# Fitting a nanobody to a RelE/ParE family toxin

A tryptophan on a β-strand was the landmark of this binding site, with a lysine on the same strand and helices bearing leucines and charged residues nearby. The target was a type II toxin-antitoxin system RelE/ParE family toxin from an Anaerolineales bacterium, and the binder was a 125-residue nanobody.

Target sequence: MKAKILWLESALQDLEALSAKDIDLILRRVDLLSTFSFMGAPMLFDEWEGYRQLICGNQRVIYQVLEDGKIIEIAYIRHTCQHL

Starting nanobody: EVQLQASGGGFVQPGGSLRLSCAASGYTGGVINVGWFRQAPGKEREFVSAINTYSGTLTYYADSVKGRFTISRDNSKNTVYLQMNSLRAEDTATYYCAPAIAYGDVYDEDDYGYWGQGTQVTVSS

Predicted structure:
Amino acid sequence: MKAKILWLESALQDLEALSAKDIDLILRRVDLLSTFSFMGAPMLFDEWEGYRQLICGNQRVIYQVLEDGKIIEIAYIRHTCQHL
Amino acid sequence: EVQLQASGGGFVQPGGSLRLSCAASGYTGGVINVGWFRQAPGKEREFVSAINTYSGTLTYYADSVKGRFTISRDNSKNTVYLQMNSLRAEDTATYYCAPAIAYGDVYDEDDYGYWGQGTQVTVSS
Repeated sequence: MKAKILWLESALQDLEALSAKDIDLILRRVDLLSTFSFMGAPMLFDEWEGYRQLICGNQRVIYQVLEDGKIIEIAYIRHTCQHL
Repeated sequence: EVQLQASGGGFVQPGGSLRLSCAASGYTGGVINVGWFRQAPGKEREFVSAINTYSGTLTYYADSVKGRFTISRDNSKNTVYLQMNSLRAEDTATYYCAPAIAYGDVYDEDDYGYWGQGTQVTVSS
């Protein structure tokens, strides 16, 4: 079953701040989540419970799998060296 | 609110070319993709092509138009173009462009909104 990708405004704002190269990589990798929803790793911090991260170069895409796998909600994009 | 206006249709002989334009007016933030769909009389609206508004290179095509149509956008403007080459009689339809907001499935008509009147393309001898 193919999940729908839902971009939250926070994630779109994060995306706009990145280089064209980073944007292109992120969009191509995020597209795969519609089929491979759990390819990102679980985030192990208490405040991020239920979130997963997909590493795209030096950026991480923070997302959730919702509605029994029907929706992938893209919430934030953070540099891999940035404290969460 | 986002409003998209399709234009550039016309009459053309088979094998000919047309370029359609999809111009935005108003605020365009949050638009993930701009898509082209078409509807011939008596048929359902079908996907033609889409372009991601955040990437300069992420484009999508229906199998029936791949290799003949090219979607692009102006770097500095809210305008998307559909270059249609090697036109065939079966390409005759009203062509619509529409924005997709928040949802990123380019093929799903339900993820697009704010449909306008469209522009007529007629391919005939």

All structures and outcomes here were computed, and none was tested experimentally. Nanobody residues are numbered sequentially, without an antibody scheme.

In the starting model, binder Ile32 in the CDR1 loop rested on target Trp7, CDR2 faced the helices, and CDR3 made backbone hydrogen bonds with target Ile5 and Trp7. Each design was made by editing the best nanobody so far, called the parent, and was compared with it.

## Design 1: N52D + L58F + Y103T + D111G

Binder Leu58 lay against target Leu27, which binder Asn52 only grazed. In CDR3, Tyr103 covered target Leu6 and Asp111 formed a salt bridge with target Lys4. The edits were predicted to destabilize the complex severely, and no reliable pose emerged. Shrinking the tyrosine and removing the negative charge may have loosened the hold on the strand.

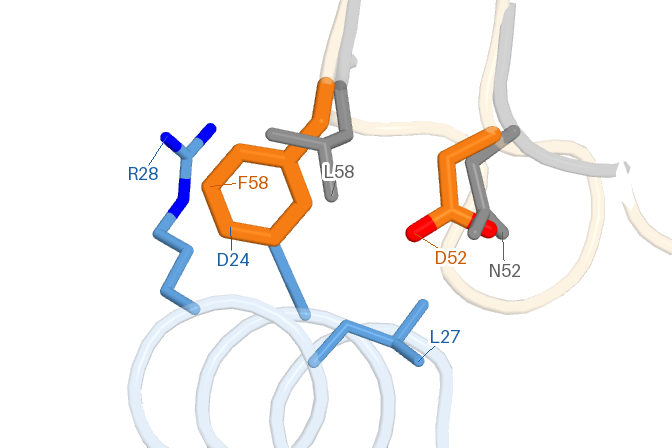
L58F and N52D laid onto the parent's pose near target Asp24, Leu27 and Arg28, with old side chains gray, new ones orange and target residues blue. The close-ups each come from a single predicted structure, whose polar contacts are dashed; only those that persist from model to model count as bonds in the text.

## Design 2: I32W + Y54R + L58Y + Y103F

Binder Ile32, Leu58 and Tyr103 touched target Trp7, Leu27 and Leu6, respectively, while binder Tyr54 spanned target Leu12, Leu15 and Glu16. A large destabilization was predicted, leaving the new contacts uncertain. Bulky rings at binder positions 32 and 58 may have crowded spaces suited to smaller aliphatic groups.

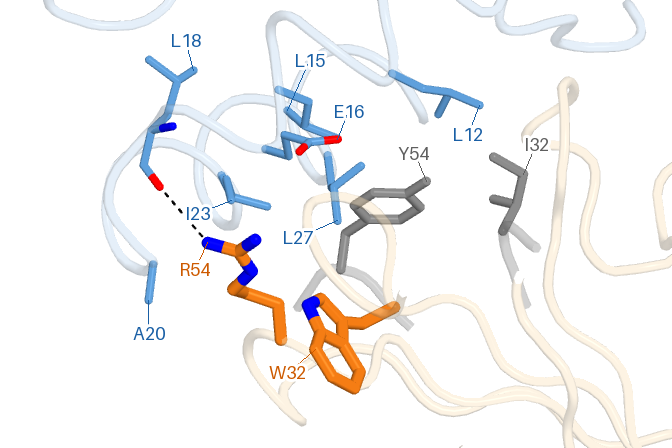
Y54R and I32W near target Leu12, Leu15, Glu16 and Leu27.

## Design 3: T57D + Y103L + D111V

Binder Thr57 hydrogen-bonded to target Asp24 and Arg28, while binder Tyr103 and Asp111 held target Leu6 and Lys4. This combination was predicted to destabilize the complex greatly, and the nanobody could not be placed with confidence. Aspartate cannot donate a hydrogen bond as a hydroxyl does, and valine cannot form a salt bridge, so either loss could have mattered.

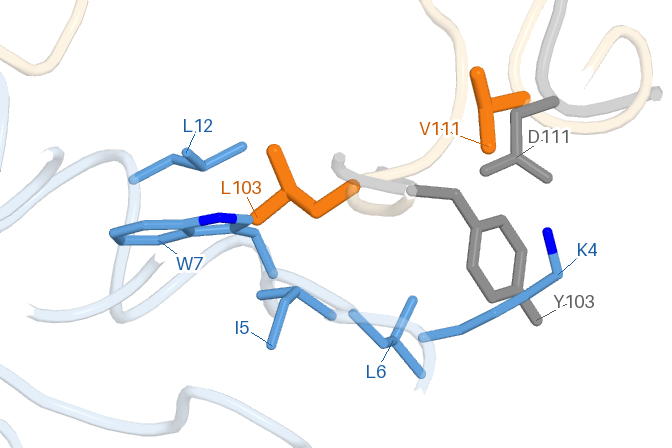
Y103L and D111V laid onto the parent's pose beside target Lys4, Leu6 and Trp7.

## Design 4: G30R + Y54R + A102L + D108Q

Binder Gly30 skimmed target Glu9 and Leu12, and binder Tyr54 covered target Leu12, Leu15 and Glu16. In CDR3, Ala102 paired its backbone with that of target Trp7, and Asp108 just reached target Lys4.

Together the edits were predicted to stabilize the complex, and this design became the parent. Binder Arg54 lay along target Leu15 and formed a salt bridge with target Glu16. Binder Arg30 met target Leu12, binder Leu102 leaned on target Lys4 and Leu6, and binder Gln108 made no lasting contact. Arginine's hydrocarbon stem and charged tip plausibly suited a helix mixing leucines with glutamates, although no edit was tested alone.

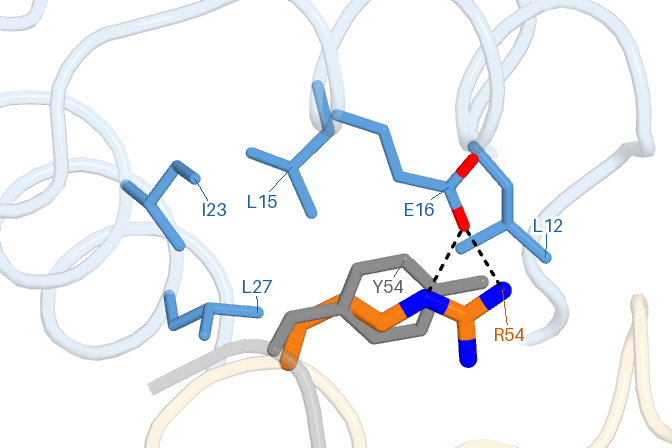
Y54R beside target Leu12, Leu15 and Glu16.

## Design 5: S55I + L58I + L102F

In the new parent, binder Ser55 hydrogen-bonded to target Asp24, binder Leu58 touched target Leu27 and Arg28, and binder Leu102 met target Lys4 and Leu6. The prediction was a sharply destabilized complex with no dependable arrangement. Replacing a hydroxyl with hydrocarbon beside an aspartate was one likely cost.

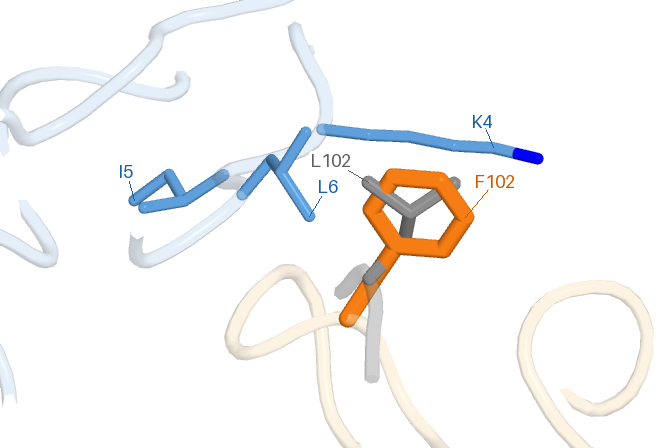
L102F beside target Lys4, Ile5 and Leu6.

## Design 6: G29D + I32V + S55G

Binder Gly29 brushed target Leu12, binder Ile32 rested on target Trp7, and binder Ser55 bonded to target Asp24. These edits were predicted to destabilize the complex strongly. The pose was unresolved, but trimming the isoleucine and serine may have sacrificed both packing and hydrogen bonding.

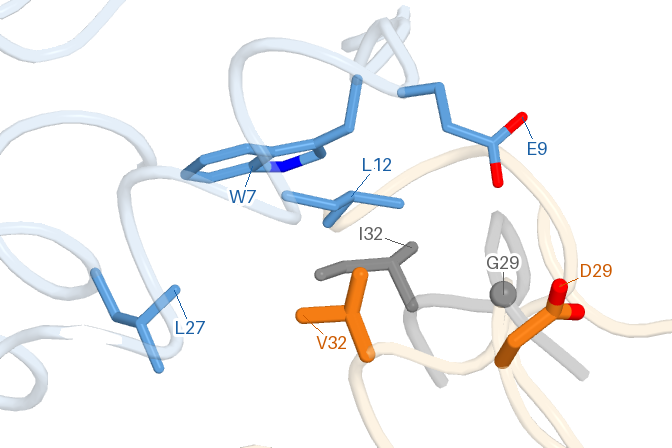
I32V and G29D near target Trp7, Glu9 and Leu12.

## Design 7: R54K + G104P + D110Y

Binder Arg54 engaged target Leu15 and Glu16. Binder Gly104 lightly touched target Lys2, Ala3, Lys4 and Ser34, and binder Asp110 grazed that same Lys4. Severe destabilization was predicted, without a trustworthy pose. Lysine preserved the charge, so suspicion fell more on proline, which restricts the backbone and lacks the amide hydrogen used in strand pairing.

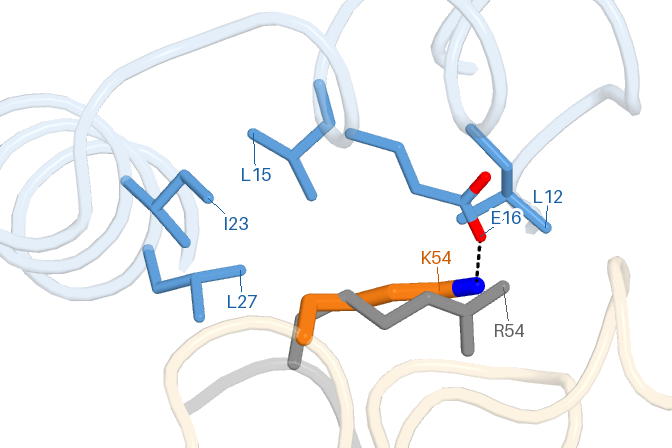
R54K near target Leu12, Leu15 and Glu16.

## Design 8: T53A + T57S + L102Y + G104D

Binder Thr53 had no steady partner, whereas binder Thr57 bonded to target Asp24 and Arg28. In CDR3, Leu102 lay on target Lys4 and Leu6, with Gly104 skimming the same region. The set was predicted to destabilize the complex greatly, and its contacts could not be assigned. Added bulk in CDR3 may have kept the loop from the strand.

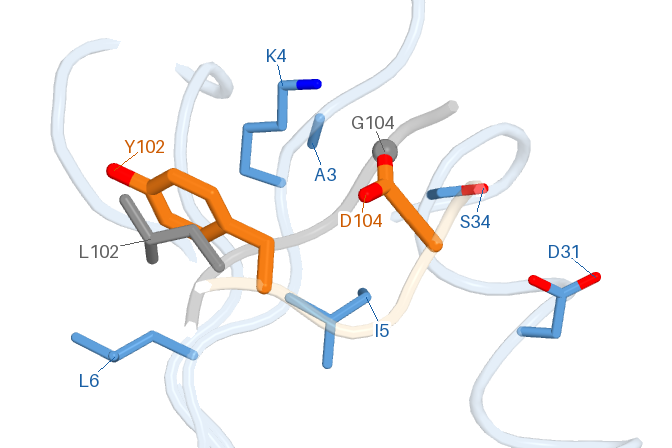
G104D and L102Y near target Lys4, Leu6, Asp31 and Ser34.

## Design 9: L102F + Y103R + D111E

Binder Leu102 touched target Lys4 and Leu6, and binder Asp111 paired with that lysine. Binder Tyr103 now made packing and backbone contacts with target Ile5 and hydrogen-bonded to target Asp31. Modelling indicated a heavily destabilized complex of uncertain geometry. Although arginine could in principle pair with aspartate, it may have replaced the ring's packing poorly.

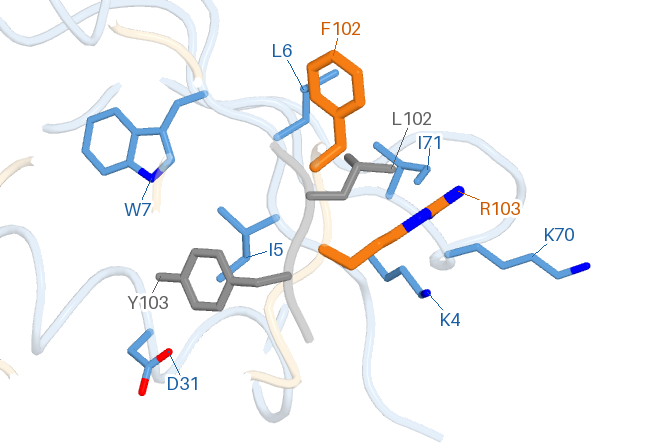
Y103R and L102F laid onto the parent's pose near target Lys4, Ile5, Leu6 and Asp31.

## Design 10: R54L + L102Y + Y103L

Binder Arg54 contacted target Leu15 and Glu16, binder Leu102 met target Lys4 and Leu6, and binder Tyr103 linked target Ile5 and Asp31. The edits were predicted to destabilize the complex, though less drastically than the preceding set. No convincing pose remained. The new leucines could supply neither the salt bridge nor the hydroxyl, a plausible penalty, but the contacts did not explain the smaller setback.

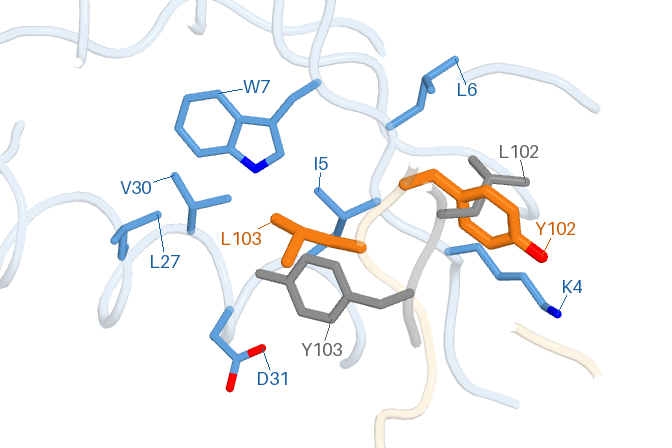
Y103L and L102Y laid onto the parent's pose near target Lys4, Ile5, Leu6 and Asp31.

## Design 11: G29A + L58A + Y103N + G104R

Binder Gly29 grazed target Leu12, and binder Leu58 covered target Leu27 and Arg28. In CDR3, Tyr103 held target Ile5 and Asp31, while Gly104 sat near target Lys2 and Lys4. The complex was predicted to be strongly destabilized, with its arrangement in doubt. Smaller side chains probably surrendered packing, and the arginine may have been repelled by the lysines.

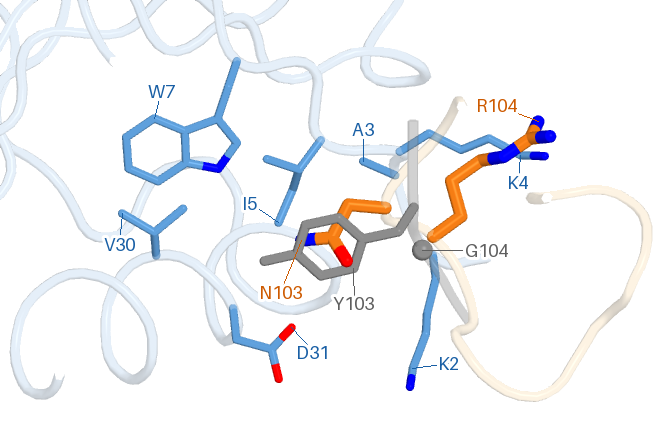
Y103N and G104R laid onto the parent's pose near target Lys2, Lys4, Ile5 and Asp31.

## Design 12: G56P + T57S + E109P

Binder Thr57 hydrogen-bonded to target Asp24 and Arg28, while binder Gly56 and Glu109 had no persistent target contacts. The edits were predicted to stabilize the complex greatly, and all were carried into the next parent.

Binder Ser57 kept the threonine's partners and added a backbone hydrogen bond to target Arg28. Neither proline engaged the target, but contacts shifted elsewhere. Binder Arg30 gained a salt bridge with target Glu9, and binder Ile32 and Ser55 settled against target Leu12 and Asp24, respectively. Binder Arg54 and Leu102 lost their packing with target Leu15 and Leu6, and binder Tyr103 lost its backbone bond to target Ile5. The prolines may have favored better-fitting loop shapes, though their effect could not be separated from the serine's.

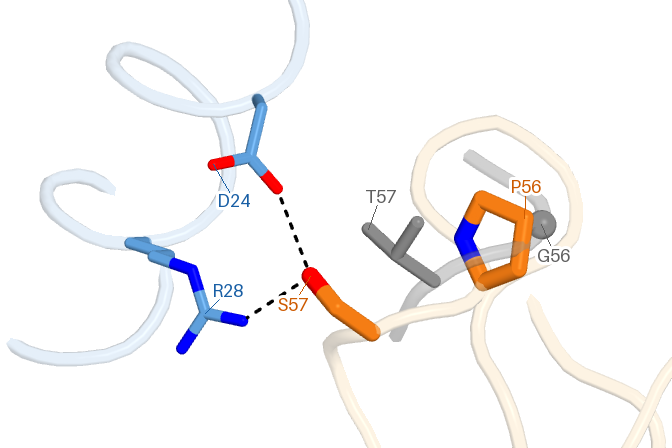
T57S and G56P beside target Asp24 and Arg28.

## Design 13: R30G + R54L + S57T + D110S

Binder Arg30 and Arg54 formed salt bridges with target Glu9 and Glu16. Binder Ser57 bonded to target Asp24 and Arg28, and binder Asp110 had no regular partner. A large destabilization was predicted, and no clear pose survived. Removing the arginines probably cost the charge pairing along the acidic helix.

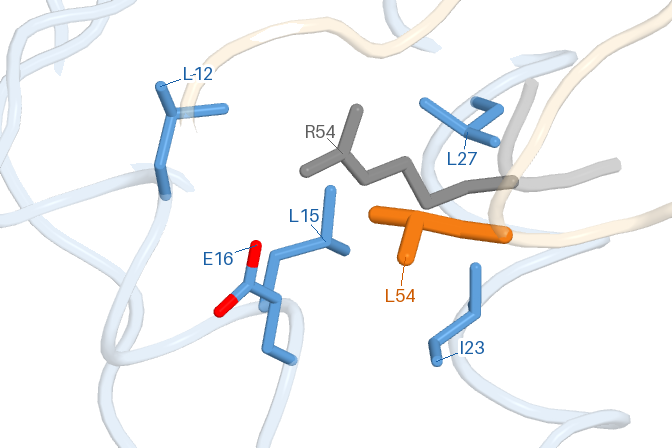
R54L near target Leu12, Leu15 and Glu16.

## Design 14: N33A + Q108D + D110E

Binder Gln108 only brushed target Lys4, and binder Asn33 and Asp110 made no sustained target contact. The edits were predicted to destabilize the complex severely, leaving the nanobody's placement uncertain. The contacts did not explain this, although a change in loop shape was possible.

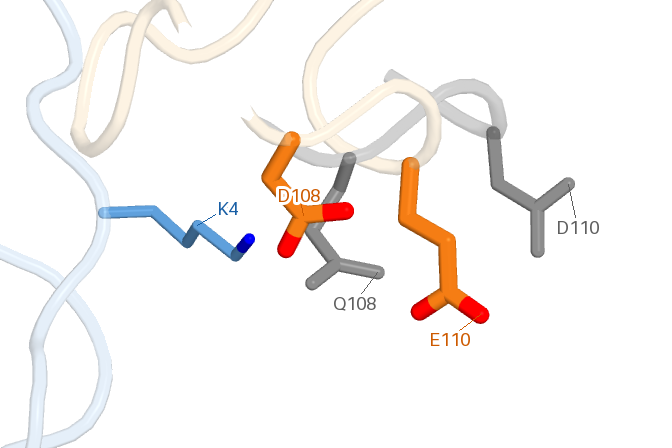
Q108D and D110E near target Lys4.

## Design 15: R30N + S55D + L102A + Y103D

Binder Arg30 paired with target Glu9, and binder Ser55 with target Asp24. In CDR3, Leu102 shared a backbone hydrogen bond with target Trp7, and Tyr103 nestled against target Lys4, Leu6 and Ile71. Prediction pointed to a greatly destabilized complex with no settled pose. Likely costs included a lost salt bridge, lost aromatic packing and an aspartate facing another aspartate.

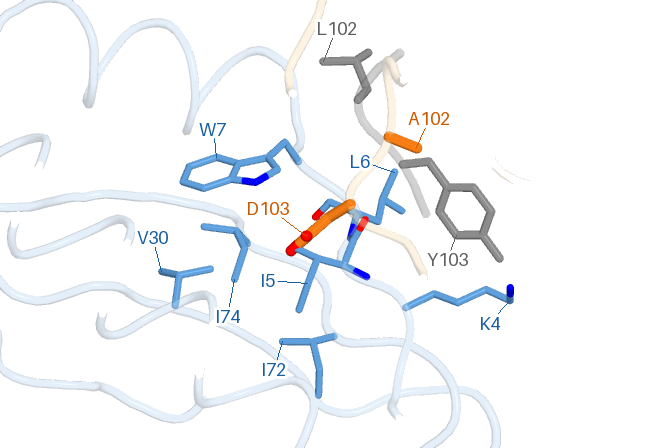
L102A and Y103D laid onto the parent's pose near target Lys4, Leu6 and Trp7.

## Design 16: N52D + R54H + S57N + G104S

In CDR2, Asn52 grazed target Leu27, Arg54 engaged target Leu12 and Glu16, and Ser57 bonded to target Asp24 and Arg28. Binder Gly104 paired with the backbone of target Ile5. These edits were predicted to destabilize the complex sharply. New contacts were unreliable, but histidine, shorter and mostly neutral, probably could not maintain the arginine's salt bridge.

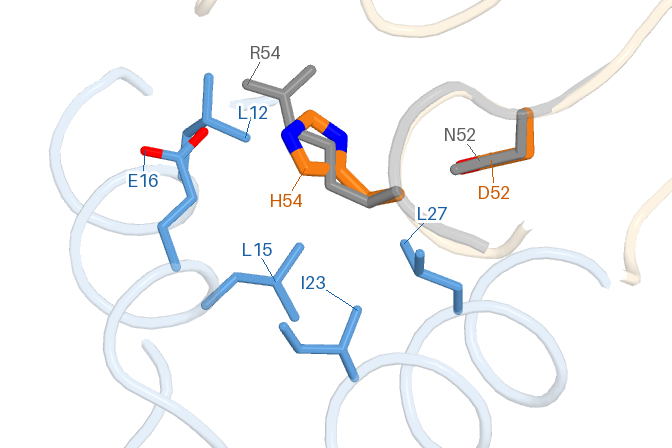
R54H and N52D laid onto the parent's pose near target Leu12, Glu16 and Leu27.

## Design 17: G29F + A100L + Q108D

Binder Gly29 made glancing contact with target Leu12 and Glu16, as binder Gln108 did with target Lys4. Binder Ala100 had no steady target partner. The combination was predicted to stabilize the complex and was kept.

Binder Phe29 spread across target Glu9, Leu12, Gln13 and Glu16. Binder Asp108 formed a salt bridge with target Lys4, against which binder Asp105 now packed, while binder Leu100 stayed off the interface. Covering more helix and pairing with the lysine may both have helped. Q108D had also appeared in design 14, so it did not guarantee a gain.

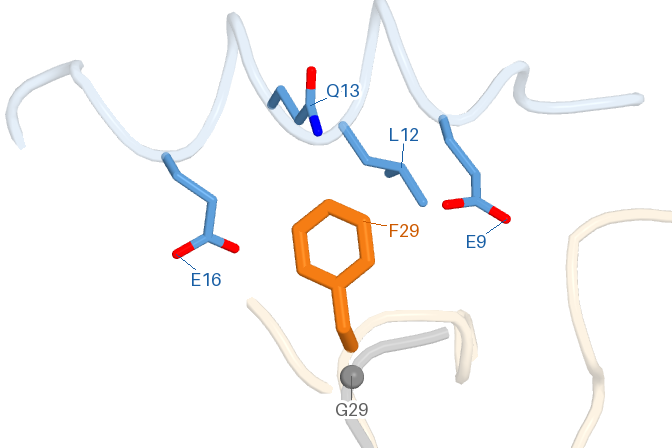
G29F beside target Glu9, Leu12, Gln13 and Glu16.

## What the target wants from a binder

Design 17 was the best overall, predicted to form a far more stable complex than the starting nanobody. It carried G29F + G30R + Y54R + G56P + T57S + A100L + A102L + E109P, with binder Asp108 restored.

Final nanobody: EVQLQASGGGFVQPGGSLRLSCAASGYTFRVINVGWFRQAPGKEREFVSAINTRSPSLTYYADSVKGRFTISRDNSKNTVYLQMNSLRAEDTATYYCAPLILYGDVYDPDDYGYWGQGTQVTVSS

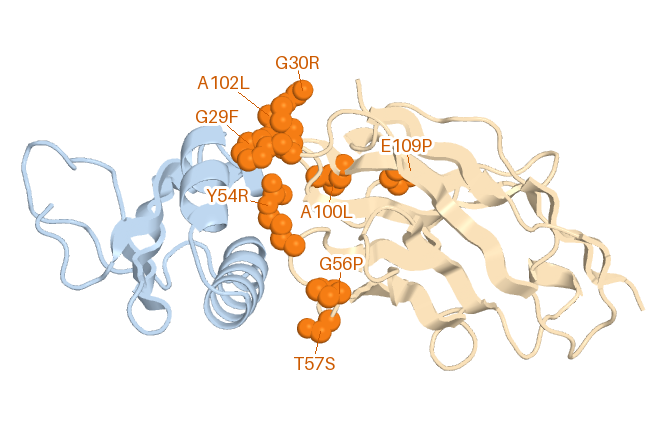
The final complex, with the target pale blue, the binder pale orange and side chains that differ from the start as orange spheres.

Along the target helix from Glu9 to Glu16, the predictions favored hydrophobic cover with positive charge: an aromatic ring at binder position 29 and arginines at 30 and 54. Binder Ile32 linked this helix to target Trp7. Target Asp24 and Arg28 suited small hydroxyl side chains at binder positions 55 and 57, alongside binder Leu58 on target Leu27 and framework Tyr60 hydrogen-bonded to target Asp31.

At the strand, the predictions favored backbone pairing through binder Leu102 and Gly104, tyrosine packing at binder position 103, and binder aspartates at 105, 108 and 111 around target Lys4. Prolines at binder positions 56 and 109 accompanied the largest gain without making steady contacts.

The predictions disfavored every design that replaced binder Ile32, Ser55, Leu58, Tyr103, Gly104 or Asp111, or removed the arginines once installed. Because edits always came in groups, these warnings apply to combinations: Y54R itself appeared in both a loss and a gain. The patterns to avoid were crowding the strand, stripping hydrophobic cover and leaving the target's charges without partners.